# Side-chain changes in a minibinder against a Rhodobacterales hydrolase

A phenylalanine sits on a helix of our target, with leucines beside it and glutamates close by. The protein is the medium-chain acyl-[acyl-carrier-protein] hydrolase from Rhodobacterales, possibly a single domain of it, and its partner is an 85-residue minibinder. Nothing here is measured: the structures are predictions, and every effect on binding is judged from a model's assessment of the interface.

Target sequence: MSDARLICLPPAGAGPSLFRPWIAADARVEAPGLPGREGRFREPPAPDFDTLADRLAGELAPRLPPRYALFGYSMGGALAALLAERLARRGLPGPEALFVLGAHAPCRLGEGVARLHALDSAAFWAEIARLGGTPREILASPELRELFEPALRADFRLCAEFRPAPGAPRLACPVHVFLGEEDPLVGPDCLADWQASTDGPVRLHPIGGGHMLPPPAFAALHGRIRSLWAQP

Starting binder: MIRTRTYVSDDWLDEAERAFEAVLQFGAFRGEEIITDDPDNYTKIRRNGELSLTLEVRGGRATVTVITPDRTVIFNFLSPDYRRR

The two are predicted to dock like this:
């Protein structure tokens, strides 16, 4: 386990710094950058979700650890599943487990958020606020909203426009689904879709809260993941 | 493009620190931090390529600056007792 890595993918609009508390607590955690944001801000964003997954797989493949698990938050959950599919197509080992938080399987990616990217700014930010997890300081500032809005819209557009390919290969690993009990976007019916996506077992882990966790609850989730993966 | 917003409150420093932390967490800034050891005059910087997030505290003024390739947003948080010289 000492050489194993937990590779973490963020929700729409967020970047790898979301995982800073996990990285600080556990040297095995890594969060790869995505094109068009953070230190890769000058790179063109991916034009579609398939291209995003392909680029990420291509970048990870030459340095893929021999043992790893994936974590994905919301959009990042579907991205993690697609990443695993792309790595398998390259003949590389699959993850030992997939952990997802508030995430539809790729076959239902974009459900509940399909129209968000096309709303005017006021309506868009009303919906972002409803999802929870956005700091009050951002929501209260038109200047900060204007700064972050293009990346959020682009990510929601990728989700809304994604169409899964027929006959996509299944994962072989367990899938652990963390789900907020009051999540308005993702309900327990997602388990059937996750079970269709893997030959491994699917387990539900309910948690308190909605679609986006408050920072203390998100920080605590890491310990649960470590416990679940450390006990194969 | 540059946009500036100024606030005056008794909680000016706490507001500036919370704004800095919100942008840091939401905007995914990371990188090198430079801190001076004067509690009344300090600077925190996070850089990530062309992205920059800065908190500068001087006397009764705290300024949060967010720089991206296409815009700069500046927030000034002032003590009610702040005097410009």
């Amino acid at each position: 386990m000492s050489d194993a890595r937990l590779i973490c993918l963020p929700p729409a609009g967020a970047g790898p710094s979301l995982f800073r508390p996990w990285i600080a607590a556990d040297a095995r955690v890594e969060a790869p950058g995505l094109p068009g944001r953070e230190g890769r801000f000058r790179e063109p964003p991916a034009p579609d979700f398939d291209t995003l997954a392909d680029r990420l797989a291509g970048e990870l493949a030459p340095r893929l650890p021999p043992r790893y698990a994936l974590f994905g938050y919301s959009m990042g959950g579907a991205l993690a599943a697609l990443l695993a599919e792309r790595l398998a197509r390259r003949g590389l080992p699959g993850p030992e487990a997939l952990f997802v938080l508030g995430a539809h399987a790729p076959c239902r990616l974009g459900e509940g958020v399909a129209r968000l990217h096309a709303l005017d700014s006021a309506a868009f930010w009303a919906e972002i606020a409803r999802l929870g997890g956005t700091p009050r300081e951002i929501l209260a500032s038109p200047e900060l909203r204007e700064l972050f809005e293009p990346a959020l819209r682009a990510d929601f557009r990728l989700c809304a426009e994604f169409r899964p390919a027929p006959g996509a290969p299944r994962l072989a690993c367990p899938v652990h689904v963390f789900l907020g009990e009051e999540d308005p976007l993702v309900g327990p019916d997602c388990l059937a879709d996750w079970q269709a996506s893997t030959d491994g077992p699917v387990r539900l882990h309910p948690i308190g809260g909605g679609h986006m966790l408050p920072p203390p609850a998100f920080a605590a989730l890491h310990g649960r993941i470590r416990s679940l993966w450390a006990q194969p | 493009m540059i946009r500036t917003r100024t606030y005056v409150s008794d909680d000016w420093l706490d507001e500036a620190e919370r704004a800095f932390e919100a942008v840091l967490q939401f905007g995914a800034f990371r990188g090198e931090e430079i801190i001076t050891d004067d509690p009344d005059n300090y600077t925190k910087i996070r850089r990530n390529g062309e992205l920059s997030l800065t908190l500068e505290v001087r006397g009764g003024r705290a300024t949060v600056t967010v720089i991206t390739p296409d815009r700069t947003v500046i927030f000034n948080f002032l003590s009610p007792d702040y005097r410009r010289r």

That phenylalanine is the target's Phe148. In the starting model, the binder's first helix lies against it and against target Pro135, Ile138 and Leu144. The binder's strands cover target Glu143, Glu146 and Leu147, while its loops reach target Ser17, Glu38, Phe41 and Arg42. We compare each variant with the baseline, meaning the best design so far.

1. We begin in the loop after the binder's first helix, changing alanine 28 to arginine. Predicted binding is about the same, so alanine stays. Ala28 rests against target Glu38, whereas arginine meets target Ala14 and makes a backbone hydrogen bond to target Ser17. There seems to be room for a long side chain, but this exchange of contacts brings no net benefit.

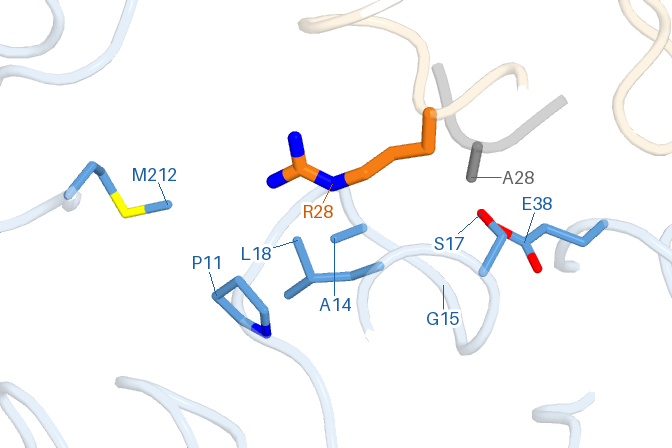
Alanine 28 to arginine, with the old side chain in gray, the new one in orange, and target residues including Ala14, Ser17 and Glu38 in blue. Dashes in these pictures mark polar contacts in a single prediction; the text follows the consensus of the predictions, so the two can differ.

2. In another binder loop, we change glutamate 50 to aspartate, and the effect is computed to be neutral. Both acids form a salt bridge with target Arg42. Aspartate is one carbon shorter, and the loop apparently brings the charge close enough with either length. The baseline keeps glutamate.

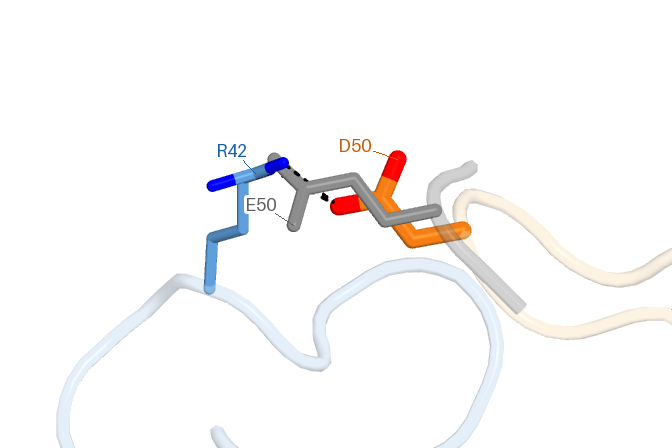
Glutamate 50 to aspartate, shown with target Arg42.

3. Changing valine 66 to asparagine, on the binder's fourth strand, gives a far poorer predicted binder. Valine lies against target Leu147, and with asparagine the model cannot place the binder reliably. A polar amide probably suits this greasy contact badly, and losing a good strand-forming residue may also unsettle the binder's own sheet.

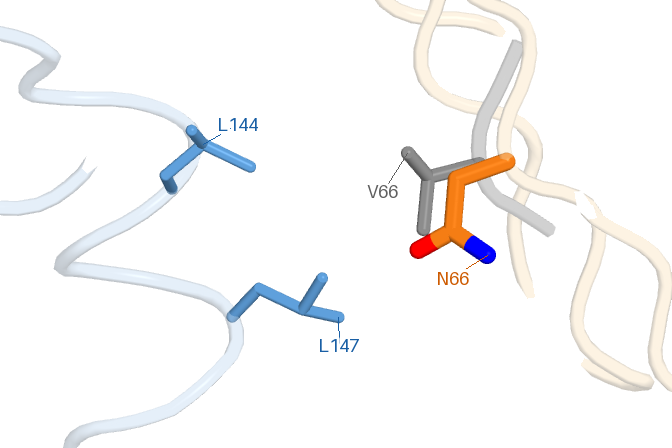
Valine 66 to asparagine, shown with target Leu144 and Leu147.

4. On the binder's first helix, arginine 18 to leucine is expected to reduce affinity. The arginine touches target Glu137 and forms a salt bridge with it, although it also sits near the like charge of target Arg136. The leucine variant has no dependable docked arrangement to inspect, so we cannot tell from it whether the trouble is losing arginine or introducing leucine.

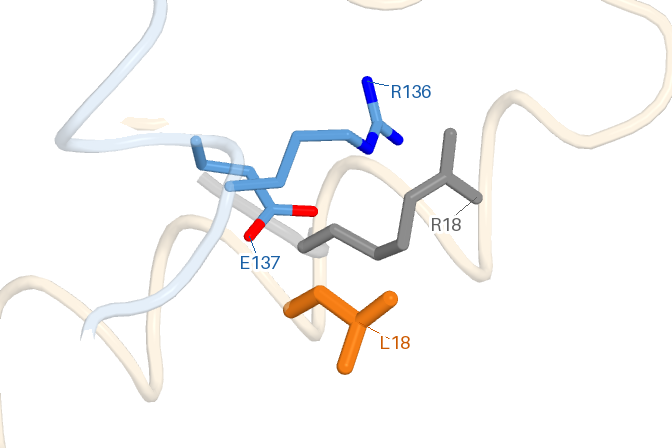
Arginine 18 to leucine, beside target Arg136 and Glu137.

5. Back in the loop after that helix, we change arginine 30 to asparagine. The modelled interface improves, and this becomes the baseline. Both residues touch target Ser17, and elsewhere binder Phe75 loses its contact with target Ser141, so the contacts do not explain the gain. One possibility is that removing a positive charge helps in the neighborhood of target Arg20.

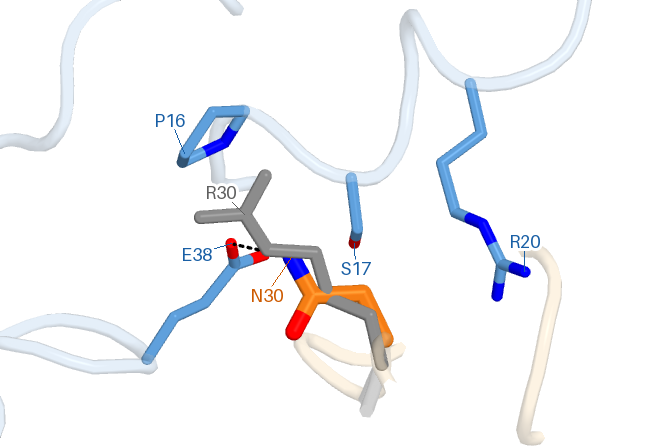
Arginine 30 to asparagine, with target Pro16, Ser17, Arg20 and Glu38.

6. In the same loop, glycine 27 to tyrosine is computed to be unfavorable. Glycine only grazes target Phe148, while tyrosine presses against both Phe148 and its neighbor Leu147. However, binder Ala22 loses target Glu137, and binder Asn30 loses target Ser17. The ring may win its hydrophobic contacts by displacing its neighbors, or the loop may need glycine's backbone freedom.

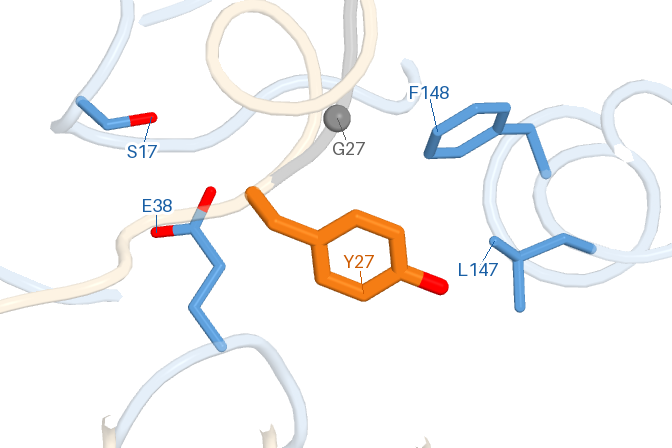
Glycine 27 to tyrosine, with target Ser17, Glu38, Leu147 and Phe148.

7. On the binder's fifth strand we change arginine 71 to proline, and the modelled interface deteriorates sharply. Arginine pairs its charge with target Glu146 and lies against target Leu147; the proline variant finds no convincing position on the target. Proline has neither the charge nor a backbone amide hydrogen, so it plausibly costs the salt bridge and distorts the strand as well.

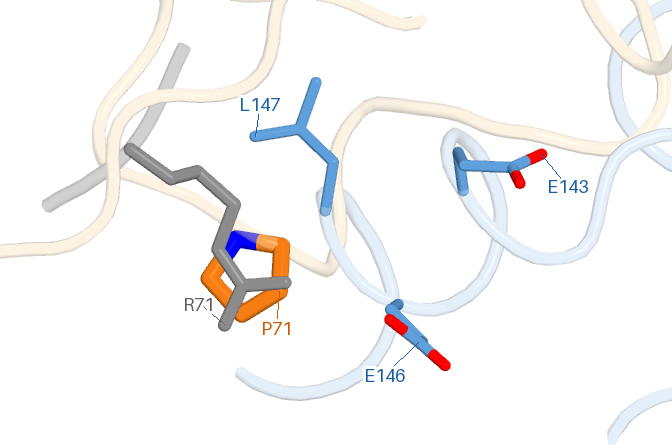
Arginine 71 to proline, with the variant superimposed on the earlier design's pose beside target Glu143, Glu146 and Leu147.

8. With the loop change glycine 31 to phenylalanine, the design is expected to be a much weaker binder. Glycine just brushes target Arg20, and the new ring finds no consistent partner on the target. Meanwhile binder Phe26 loses target Pro135, though binder Phe75 regains target Ser141. These small shifts hardly explain so large an effect, which may come from strain in the loop.

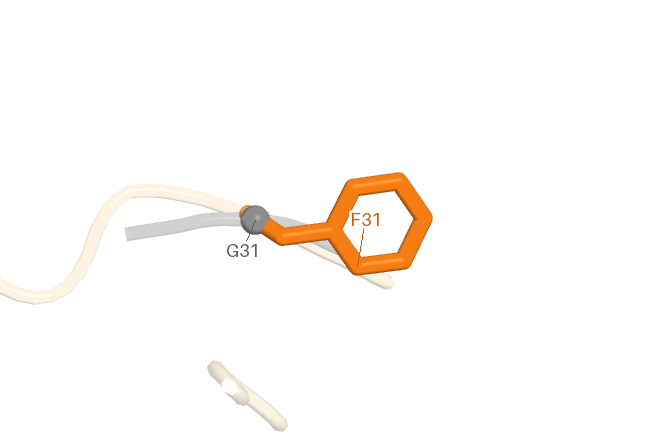
Glycine 31 to phenylalanine, with no target residue near enough to be drawn.

9. Now we change alanine 28 to tryptophan. This is expected to enhance affinity, and we carry it forward alongside Asn30. Where alanine touches target Glu38, tryptophan fits against target Ala14, Phe148 and Ala151 and hydrogen-bonds to the backbone of target Gly13. Nearby, binder Gly27 and Asn48 gain hydrogen bonds to target Ser17 and Glu38, respectively, although the binder's helix gives up some packing. A broad ring system with its own hydrogen-bond donor seems well matched to a nonpolar patch edged by backbone.

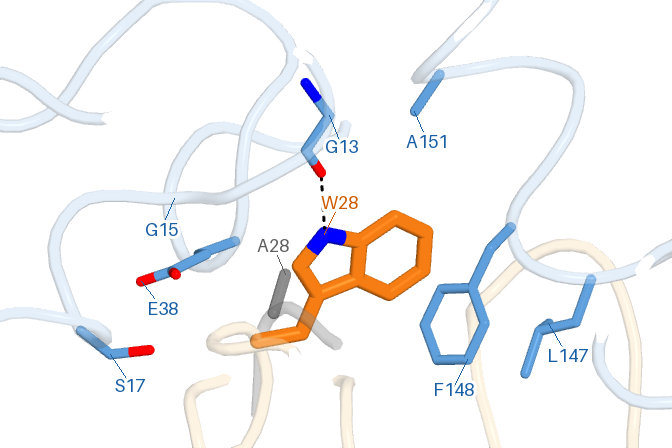
Alanine 28 to tryptophan, among target residues including Gly13, Glu38, Phe148 and Ala151.

10. On the binder's first strand, arginine 5 to histidine makes a poorer predicted binder. Histidine still touches target Glu143, but a hydrogen bond replaces the salt bridge. Binder Val66 also loses target Leu147, while binder Trp28 picks up target Arg37. The short, mostly neutral ring may complement this acidic spot less well and shift how the sheet sits.

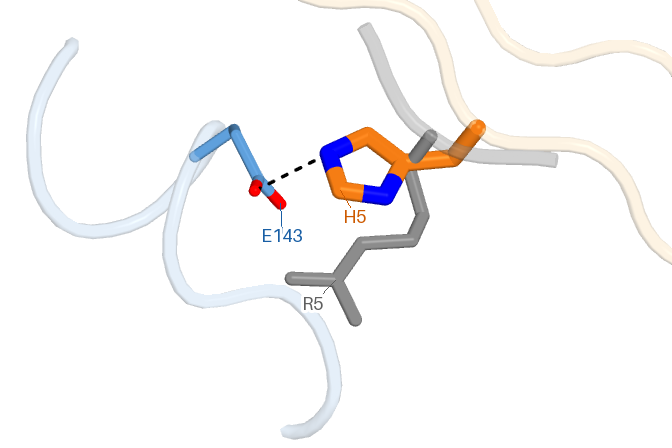
Arginine 5 to histidine, shown with target Glu143.

11. Returning to the binder's helix, we change arginine 18 to alanine, and expected affinity is essentially unchanged. Alanine still touches target Glu137, shedding both the salt bridge to it and the repulsion from target Arg136. Those effects may cancel. The result also suggests that the earlier problem lies with leucine itself, since both replacements remove the charge. Arginine stays in the baseline.

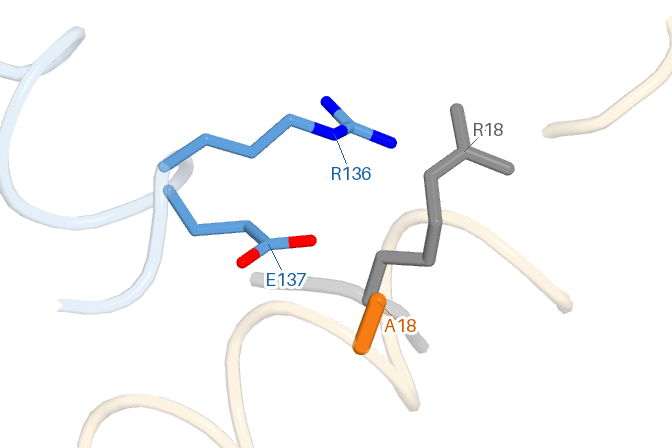
Arginine 18 to alanine, beside target Arg136 and Glu137.

12. Changing arginine 5 to lysine leaves the modelled interface about as good as before, and we keep arginine. Lysine makes only glancing contact with target Glu143, while binder Gln25 gains a hydrogen bond to the backbone of target Gly133. A close salt bridge therefore looks dispensable. Set beside histidine, lysine suggests that a flexible positive charge in the vicinity may be enough.

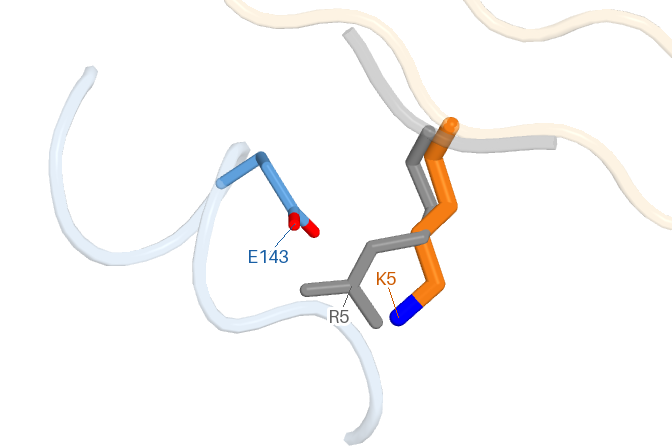
Arginine 5 to lysine, shown with target Glu143.

13. In the binder's loop, tryptophan 28 to isoleucine is computed to be strongly unfavorable. Isoleucine keeps target Phe148 but loses Ala14, Ala151 and the hydrogen bond to Gly13. Its neighbors let go too: binder Gly27 loses its bond to target Ser17, and binder Asn30 parts from target Ser17 and Arg20. Hydrophobicity alone seems insufficient, and a branched side chain probably cannot span this patch as tryptophan does.

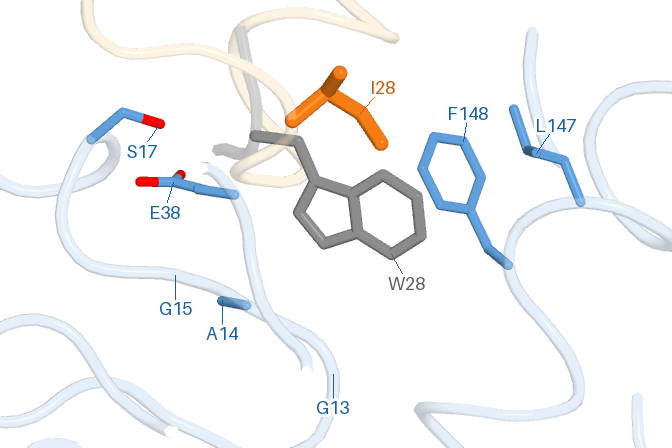
Tryptophan 28 to isoleucine, among target residues including Gly13, Ala14, Ser17 and Phe148.

14. On the binder's fourth strand, threonine 68 to isoleucine gives a comparable predicted binder and is not carried forward. In the baseline, threonine scarcely reaches target Leu147, whereas isoleucine sits against both Leu147 and target Phe41. But binder Arg71 and Asp70, respectively, lose their contacts with those same residues. The added bulk appears mainly to redistribute the packing.

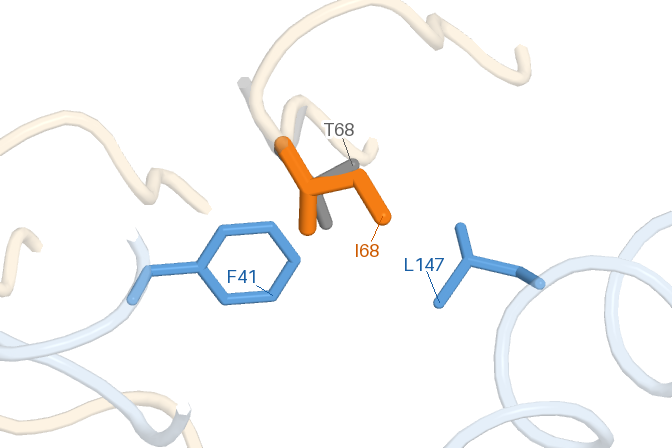
Threonine 68 to isoleucine, with target Phe41 and Leu147.

15. At the end of the binder's first helix, we change phenylalanine 26 to methionine. This variant is expected to be a stronger binder and becomes the baseline. Methionine keeps the contacts with target Ile138 and Phe148 and gives up target Leu152. Around it, binder Ala22 regains target Ile138, binder Leu51 regains target Phe41, and binder Gly27 forms a backbone-to-backbone hydrogen bond with target Gly15. A flexible nonpolar chain may let the surrounding surfaces settle closer than a rigid ring allows.

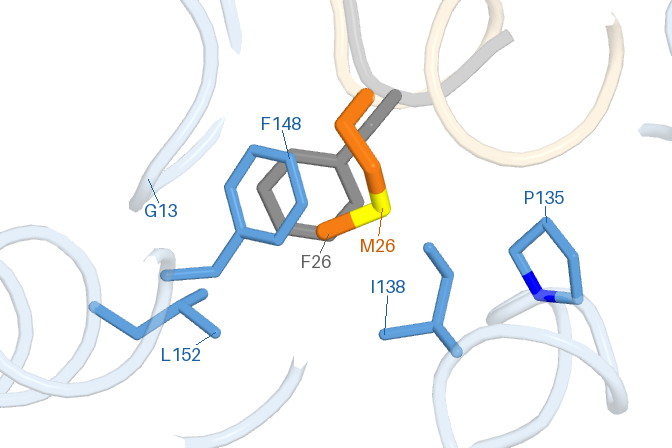
Phenylalanine 26 to methionine, with target Gly13, Pro135, Ile138, Phe148 and Leu152.

16. In the adjoining loop, asparagine 30 to glycine is computed to make little difference, so asparagine remains. Its packing against target Ser17 and Arg20 gives way to a backbone hydrogen bond with Ser17. The backbone pairing also shifts, with binder Met26 now bonding to target Gly15 and binder Gly27 to target Ser17. Since glycine does about as well, the earlier gain here may owe more to removing arginine than to adding an amide.

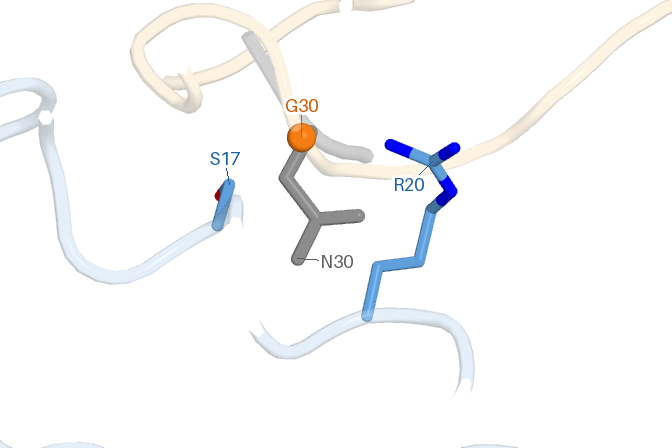
Asparagine 30 to glycine, beside target Ser17 and Arg20.

17. Between the binder's fourth and fifth strands, aspartate 70 to asparagine is expected to leave affinity much as it is. Aspartate rests against target Phe41; asparagine only skims it, and binder Arg5 gains packing against target Glu143. The aspartate has no salt bridge to the target, which may be why its charge matters little. The baseline is unchanged.

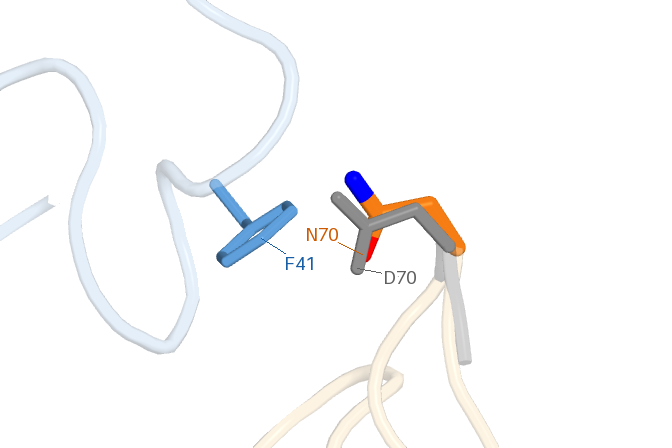
Aspartate 70 to asparagine, shown with target Phe41.

The best design overall is variant 15, which combines arginine 30 to asparagine, alanine 28 to tryptophan and phenylalanine 26 to methionine. It is a far better predicted binder than the start, and its interface is modelled with confidence.

Final binder: MIRTRTYVSDDWLDEAERAFEAVLQMGWFNGEEIITDDPDNYTKIRRNGELSLTLEVRGGRATVTVITPDRTVIFNFLSPDYRRR

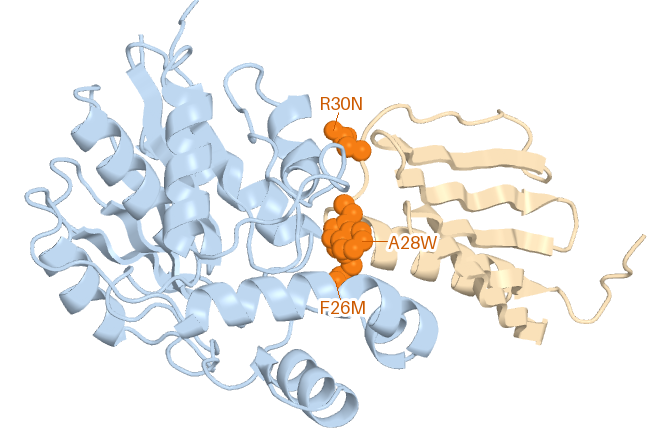
The whole final complex, with the target in pale blue, the binder in pale orange, and side chains that differ from the start as orange spheres.

So what does this target want from a binder? Around target Phe148, the predictions favor nonpolar side chains of particular shapes. Tryptophan at binder position 28 reaches from that ring to the backbone of target Gly13, and flexible methionine at 26 lies against it and target Ile138. In the binder's loop, they favor glycine at 27 and 31 and a small, uncharged residue at 30.

On the binder's sheet, the predictions favor keeping valine at 66 against target Leu147, arginine at 71 beside target Glu146, and arginine or lysine at 5 near target Glu143. Either acid at binder position 50 pairs with target Arg42, and there is latitude for alanine at 18, isoleucine at 68 and asparagine at 70. Binder Arg3, Val23, Asn48 and Phe75 also meet the target, but no variant tests them.

The changes to avoid, as computed, are aromatic rings in place of those loop glycines, isoleucine at 28, asparagine at 66, proline at 71, histidine at 5 and leucine at 18. Across the series, the predictions tend to favor a side chain that fits its own patch while letting its neighbors keep their hold on the target.